Q: What is the starting design, and how does it sit on its target?

The target is a host attachment protein from Elioraea, possibly just one domain of it: MPKKTEVLVLVADAARGELLRRGRGARPFETVATFSNPDARLPNRKLGEARPGRTHESVGPRRSAIEPRSTPRSHALVAFANALAAALDGSVKEEPGTRLVLAAPPRLLRMIEARLPKKSAAAITRTVPKDLTRLPRLALQERLAEIIATPA

The starting design is an 89-residue minibinder: NEEEEELEEELEDLEEQLKALIKEFKRFSKFYFERYLKAIKKGNIEEAKKILKKFLRLSKTYIGDIKEVLEEIKKVAKELKKVKKENKK

Backbone model:
């Protein structure tokens, strides 16, 4: 008897993410959302340059002489992780009982988990420390099926 | 140097990924090995053969992932060494 529980899989790296679900009664995973972080590939120098009308970080210095080269790329990554976490949380709230599976490099996994409310984080049944974003579609389907079939 | 620091961070992330992938491959291998042994103990040789065949097929994916990360580590380490030489003058 099919359960109400559906599996929602996030496949992401620092530049892009894809949210897939296994539909009721269907075998293939279906894409339900995609995400991009266009600043993931820009050098910190370019991200740190003043762009007219782009930013509001003029609220105090980015860093004193010691801090100015913090990581504008890391700020973009934090914003990206927030967006991914919000999408996961929204999906779990819409369909309670959904299992979450996260496939991403370890640092991004930690960032997403830290930004999920405890209830949504509890829905995570498996994490996979792999960047699967570059897999061709057929290979991705096979990989996700294997991931779901292998216990954590 | 900003470029040097970025490359060092990238290398650290790749090394962490490599360790995590190796850990995942060990978990995957253990899971299939235990299923294989269970089939053998039941005398179900045909099931044991299917398990071994699936293990070998899927192992290629794990090995490929590890190989890709190793190649990227090699590239980043080479670039970091080059940048360090340029900055040391």
């Amino acid at each position: 008897m099919p359960k109400k529980t559906e599996v929602l899989v996030l496949v992401a790296d620092a530049a892009r993410g894809e949210l897939l679900r296994r539909g009721r009664g269907a075998r293939p995973f279906e894409t339900v959302a995609t995400f991009s972080n266009p600043d993931a590939r820009l050098p910190n120098r370019k991200l740190g340059e003043a762009r007219p009308g782009r930013t509001h970080e003029s609220v105090g210095p980015r860093r004193s002489a010691i801090e100015p080269r913090s990581t504008p790329r890391s700020h973009a990554l934090v914003a990206f992780a927030n967006a991914l976490a919000a999408a996961l949380d929204g999906s779990v709230k819409e369909e309670p009982g959904t299992r979450l599976v996260l496939a991403a490099p370890p640092r991004l996994l930690r960032m997403i988990e830290a930004r999920l409310p405890k209830k949504s984080a509890a829905a995570i049944t498996r994490t996979v420390p792999k960047d699967l974003t570059r897999l061709p579609r057929l290979a991705l389907q096979e990989r996700l099926a294997e991931i779901i079939a292998t216990p954590a | 140097n900003e470029e040097e620091e970025e490359l060092e961070e990238e290398l650290e992330d790749l090394e962490e990924q490599l360790k995590a992938l190796i850990k995942e491959f060990k978990r995957f291998s253990k899971f299939y090995f235990e299923r294989y042994l269970k089939a053998i103990k039941k005398g179900n040789i045909e099931e044991a053969k299917k398990i071994l065949k699936k293990f070998l097929r899927l192992s290629k994916t794990y090995i490929g992932d590890i190989k890709e990360v190793l190649e990227e580590i090699k590239k980043v380490a080479k670039e970091l060494k080059k940048v360090k030489k340029e900055n040391k003058k």

A: Two binder helices make the contacts. Helix 1 sets acidic side chains against target R73, R107, R110 and R126, and rests on target prolines 106, 129 and 151. Helix 2 meets target K130, E142, R143 and E146. All structures and outcomes here are computed, and none has been checked by experiment. A variant that ranks higher becomes the reference for later changes.

Q: What does E6→D do? Binder E6, on helix 1, hydrogen-bonds to target N44 and forms a salt bridge with R73.

A: Computed binding goes up, and D6 enters the reference. The aspartate keeps the charge on a shorter side chain but only grazes N44 and R73, so the contacts leave the gain unexplained.

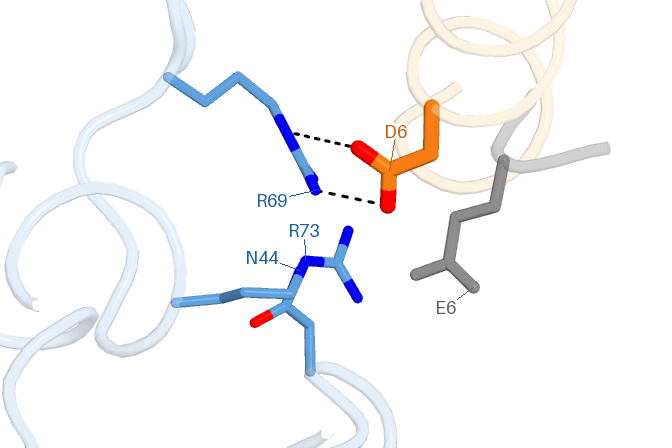
E6→D near target N44, R69 and R73, with the old side chain in gray, the new in orange and target residues in blue. In every panel, a dashed line is a polar contact in that particular model; the description keeps to bonds found in a majority of the models.

Q: And E2→S? Binder E2, at the start of helix 1, lies near the like charge of target E49.

A: The variant ranks about level, so E2 stays. Serine makes no lasting contact, and any repulsion it relieves seems unimportant.

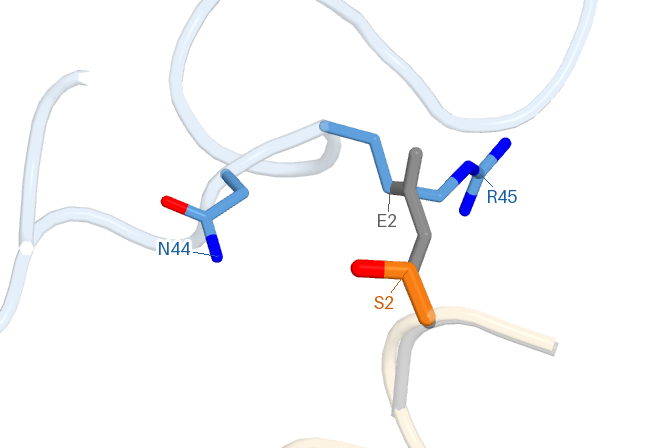
E2→S near target N44 and R45, with the old binder overlaid on the new pose.

Q: What about Y32→K + D65→E? Binder Y32, on helix 1, has no stable contact; D65, on helix 2, rests on target K130 and pairs with R143.

A: This comes out ahead in the prediction, and both changes are kept. K32 forms a salt bridge with target E146, while E65 retains R143 and reaches L135. The pose shifts: binder E24 also pairs with R143, D6 bonds to N44, and D13 trades its salt bridge with R107 for a backbone hydrogen bond. Better charge matching may help, but neither change can be credited alone.

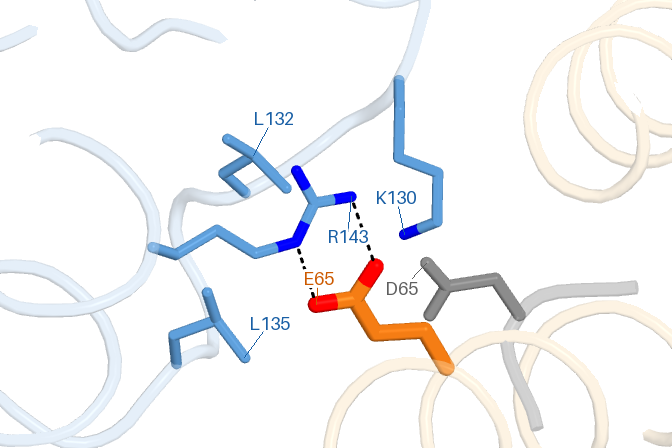
D65→E with target K130, L132, L135 and R143.

Q: How does K54→Y + R57→Q fare? On helix 2, K54 brushes target E142 and E146, and R57 forms a salt bridge with E142.

A: It ranks far lower. Y54 hydrogen-bonds to E146, but Q57 makes no lasting contact, and binder L58 leaves E142. Removing two positive charges beside an acidic patch is a plausible cause.

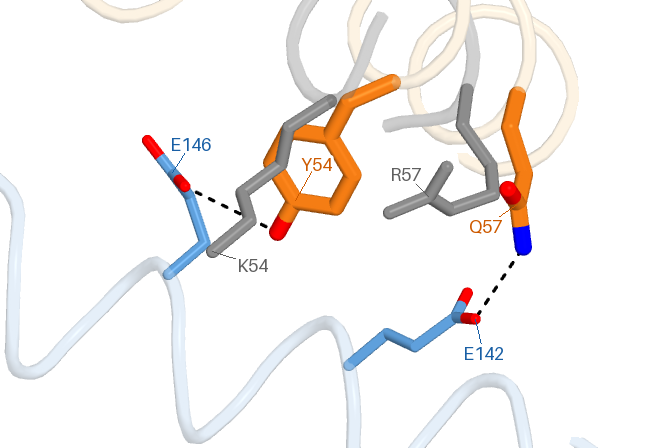
K54→Y + R57→Q with target E142 and E146.

Q: What happens with D6→E + Q17→M? Binder D6 now engages target N44, R69 and R73. Q17, midway along helix 1, lies against P105, P106 and K130 and hydrogen-bonds to the D131 backbone.

A: Computed binding goes down. The pose moves, E6 has no steady partner, and M17 keeps only P106. Lost polar anchors may be responsible, though this variant cannot separate the two changes.

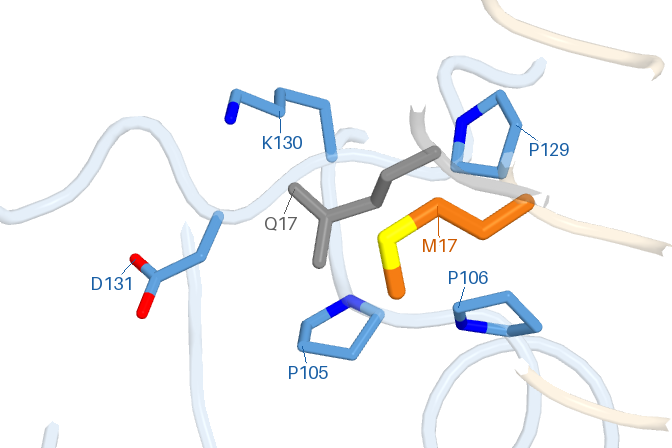
Q17→M with target P105, P106, P129, K130 and D131.

Q: And E2→S + A20→V? Binder E2 now rests on target T71, and A20, on helix 1, on P129.

A: The pair falls far behind in the prediction. S2 loses T71, V20 still touches P129, and the hydrogen bonds from binder D6 to N44 and Y62 to R143 disappear. Branched valine may crowd the site, but the earlier, neutral E2→S came in another pose, so the blame is uncertain.

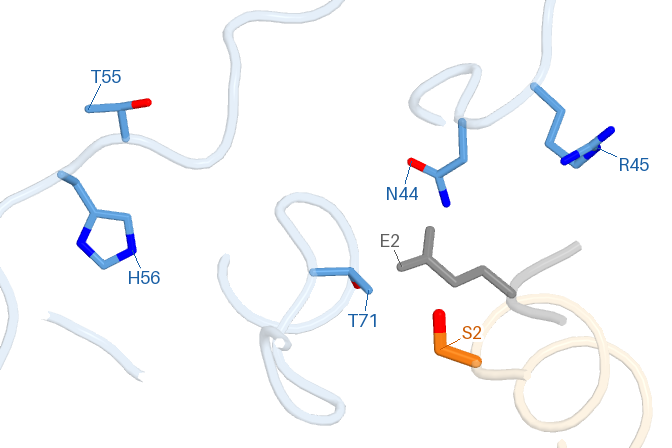
E2→S with target N44, R45, T55, H56 and T71.

Q: What of Y62→E? This helix 2 tyrosine lies against target R143 and hydrogen-bonds to it.

A: The variant ranks lower. E62 pairs with target K130 instead, while binder Q17 loses its contacts with K130 and D131. A new salt bridge apparently cannot replace the ring and hydroxyl against the arginine.

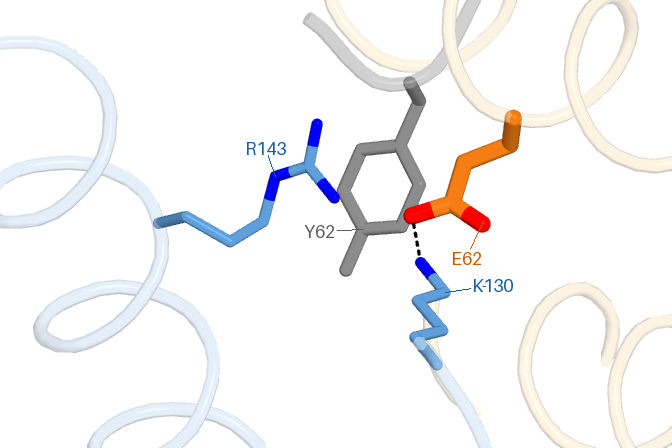
Y62→E with target K130 and R143.

Q: How about E16→K? Binder E16, on helix 1, touches target P106 and forms a salt bridge with R110.

A: Down goes computed binding. K16 finds no stable partner, although binder D13 takes over R110. The likely problem is a positive charge facing an arginine.

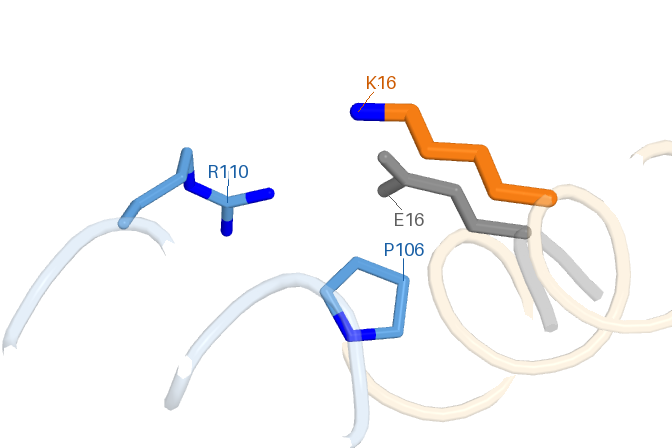
E16→K with target P106 and R110.

Q: What does D6→R + D13→F do? Binder D6 engages target N44, R69 and R73; D13, also on helix 1, touches P106 and bonds to the R107 backbone.

A: It ranks far lower, and no reliable binding pose emerges. With no contacts to interpret, one can only suspect that replacing two acids with a cation and a bulky ring suits this basic surface poorly.

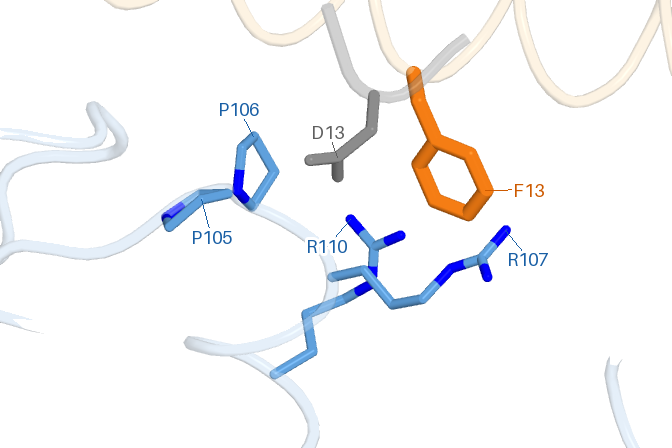
D13→F with target P105, P106, R107 and R110.

Q: And E9→Y? Binder E9, on helix 1, forms salt bridges with target R69 and R107.

A: Computed binding goes up by a large margin, and Y9 joins the reference. Yet the tyrosine only skims R107, and binder D6 loses its bond to N44. Aromatic rings can stack against arginines, but these contacts do not account for the gain.

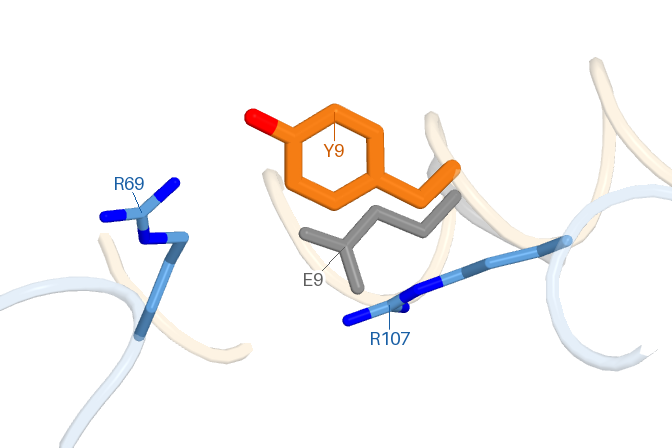
E9→Y with target R69 and R107.

Q: What about E2→D + E5→I? Binder E2 rests on target T71, while E5, a turn along helix 1, has no steady contact.

A: The variant comes out ahead in the prediction, and both changes carry forward. D2 keeps T71 and adds a salt bridge with target R54. I5 lies against R69 and T71, and binder D6 now hydrogen-bonds to N44 and T71. Together they probably seat the helix end more snugly on the target's loops.

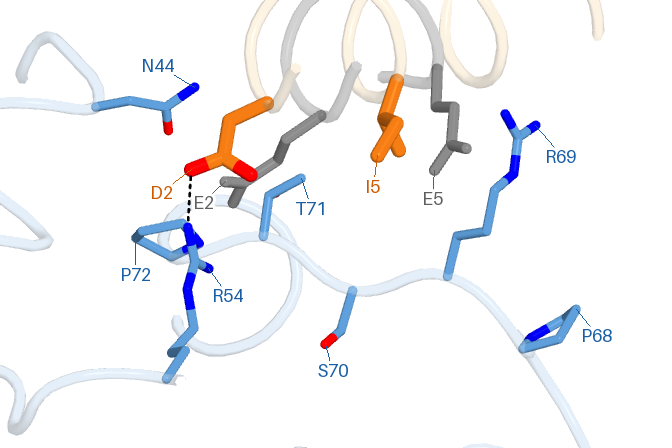
E2→D + E5→I with target N44, R54, P68, R69, S70, T71 and P72.

Q: How does V69→Y fare? This binder valine on helix 2 has no lasting contact with the target.

A: The ranking hardly moves, so V69 remains. The ring just brushes target K130 and D131, and contacts elsewhere are both gained and lost. The position seems peripheral.

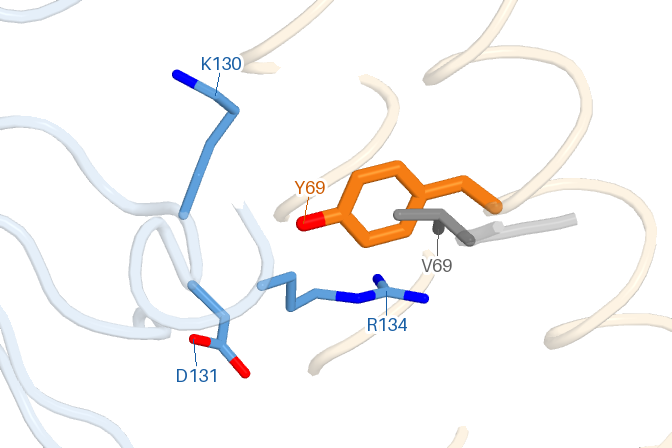
V69→Y with target K130, D131 and R134.

Q: What about D6→E by itself? Binder D6 hydrogen-bonds to target N44 and T71 and pairs with R73.

A: It comes out behind in the prediction. E6 keeps T71 but loses N44, and its salt bridge moves to R107. Nearby, binder E8 loses target R69 and Y9 loses E67. Aspartate also outranks glutamate in the starting design, suggesting that the extra methylene fits poorly here.

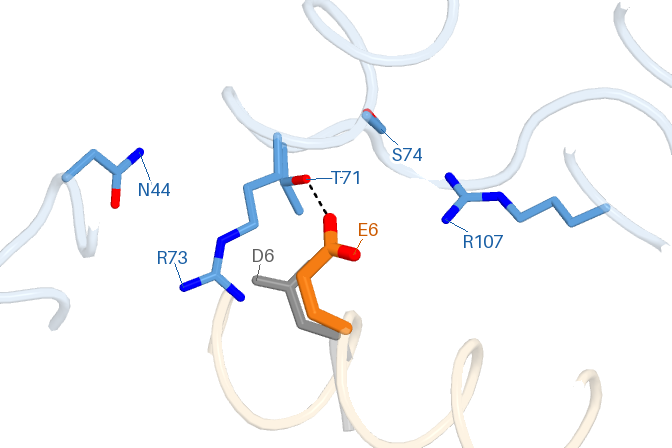
D6→E with target N44, T71, R73, S74 and R107.

Q: And D6→E + L58→F? Binder D6 has those same partners, and L58, on helix 2, sits against target E142, R143 and E146.

A: Computed binding goes down sharply. E6 again turns to R107, F58 loses R143, and binder I5 and E8 both leave R69. Since D6→E alone costs less, the bulkier ring probably adds a penalty.

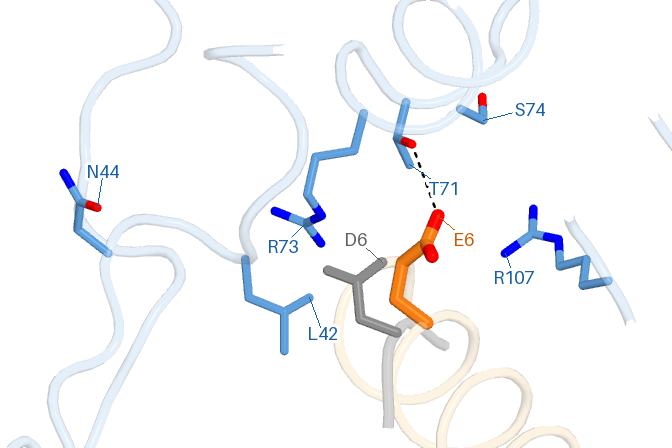
D6→E with target L42, N44, T71, R73, S74 and R107.

Q: What happens with E24→P + R57→L? Binder E24, on helix 1, pairs with target R143, and R57 with E142.

A: The variant ranks far lower and has no dependable pose. Both salt-bridging groups are removed, and proline tends to disrupt a helix; any of these could contribute.

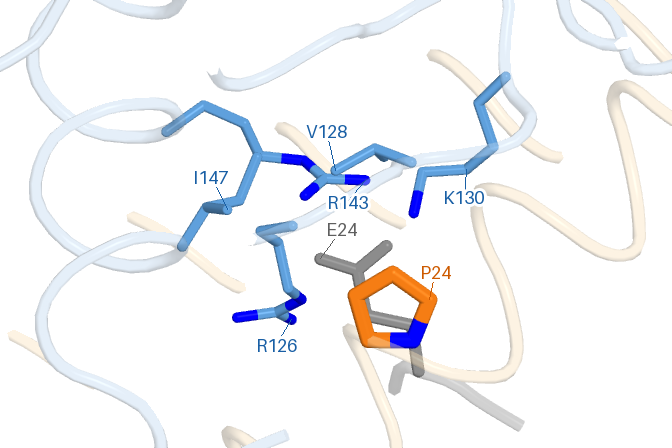
E24→P near target R126, V128, K130, R143 and I147, with the variant overlaid on the reference pose.

Q: What does L21→T do? Binder L21, on helix 1, leans on target K130.

A: Computed binding is essentially unchanged, and L21 stays. Threonine still touches K130, while salt bridges reshuffle elsewhere. A large hydrophobic side chain seems unnecessary for this contact.

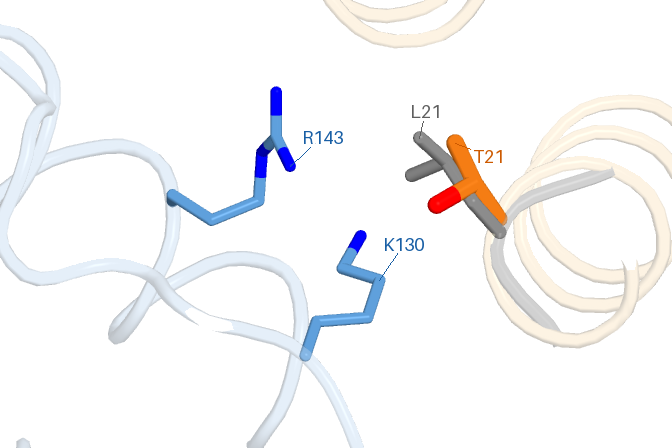
L21→T with target K130 and R143.

Q: And Q17→M alone? Binder Q17 touches target P105, P106 and K130 and bonds to the D131 backbone.

A: This ranks lower. Methionine preserves the packing but lacks the amide that bonds to D131, which is the likely cost. Binder F28, R57 and E65 also lose some packing.

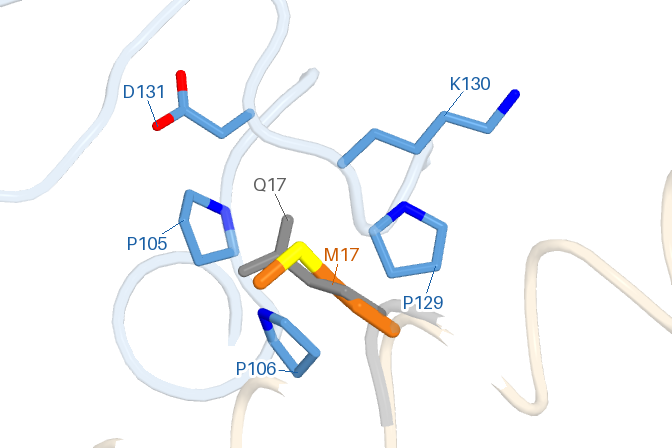
Q17→M with target P105, P106, P129, K130 and D131.

Q: How about D2→E + D6→N? Binder D2 pairs with target R54 and touches T71; D6 engages N44, T71 and R73.

A: The prediction puts it far behind. E2 keeps only T71, N6 scarcely reaches R73, and binder I5 and E8 lose their contacts with that loop. Both length and charge may matter at this end, though their effects are not separated.

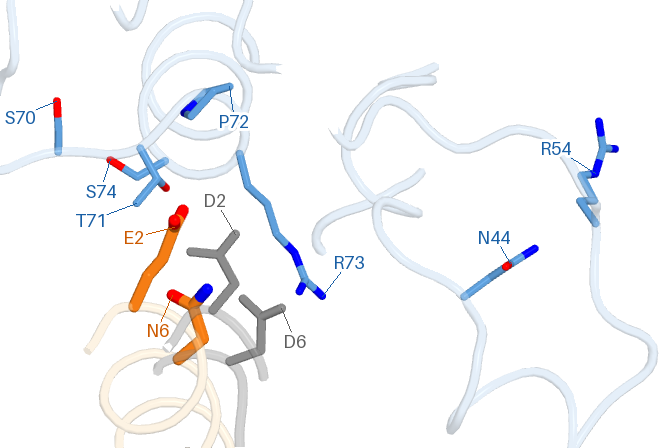
D2→E + D6→N with target N44, R54, S70, T71, P72, R73 and S74.

Q: Which design is best overall?

A: The reference carrying E2→D + E5→I + E6→D + E9→Y + Y32→K + D65→E ranks far higher than the start, with a confidently predicted interface.

Its sequence is: NDEEIDLEYELEDLEEQLKALIKEFKRFSKFKFERYLKAIKKGNIEEAKKILKKFLRLSKTYIGEIKEVLEEIKKVAKELKKVKKENKK

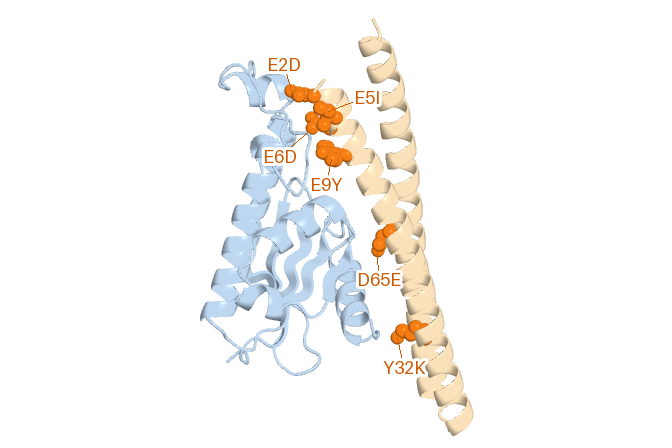
The final complex, with the target in pale blue, the binder in pale orange and side chains that differ from the start as orange spheres.

Q: What does this target want from a binder?

A: Early in helix 1, the predictions favor aspartate at binder position 6 and tyrosine at 9, which in the final model lies against target E67, R69 and R107. D2 and I5 are favored as a pair. Further along, the predictions favor an acid at 16 for target R110 and glutamine at 17 for the D131 backbone.

Around target R143 they favor binder Y62, supported by E24, E65 and L58, while binder R57 and K32 complement target E142 and E146. Evidence for all but Y62 comes from combined changes. Binder positions 21 and 69 appear tolerant.

The predictions argue against lengthening D6, reversing the charge at 16, or giving up the hydrogen bonds from 17 and 62. Less certainly, they discourage extra bulk at 13, 20 or 58, proline within helix 1, and loss of the positive charges facing the target's acidic patch.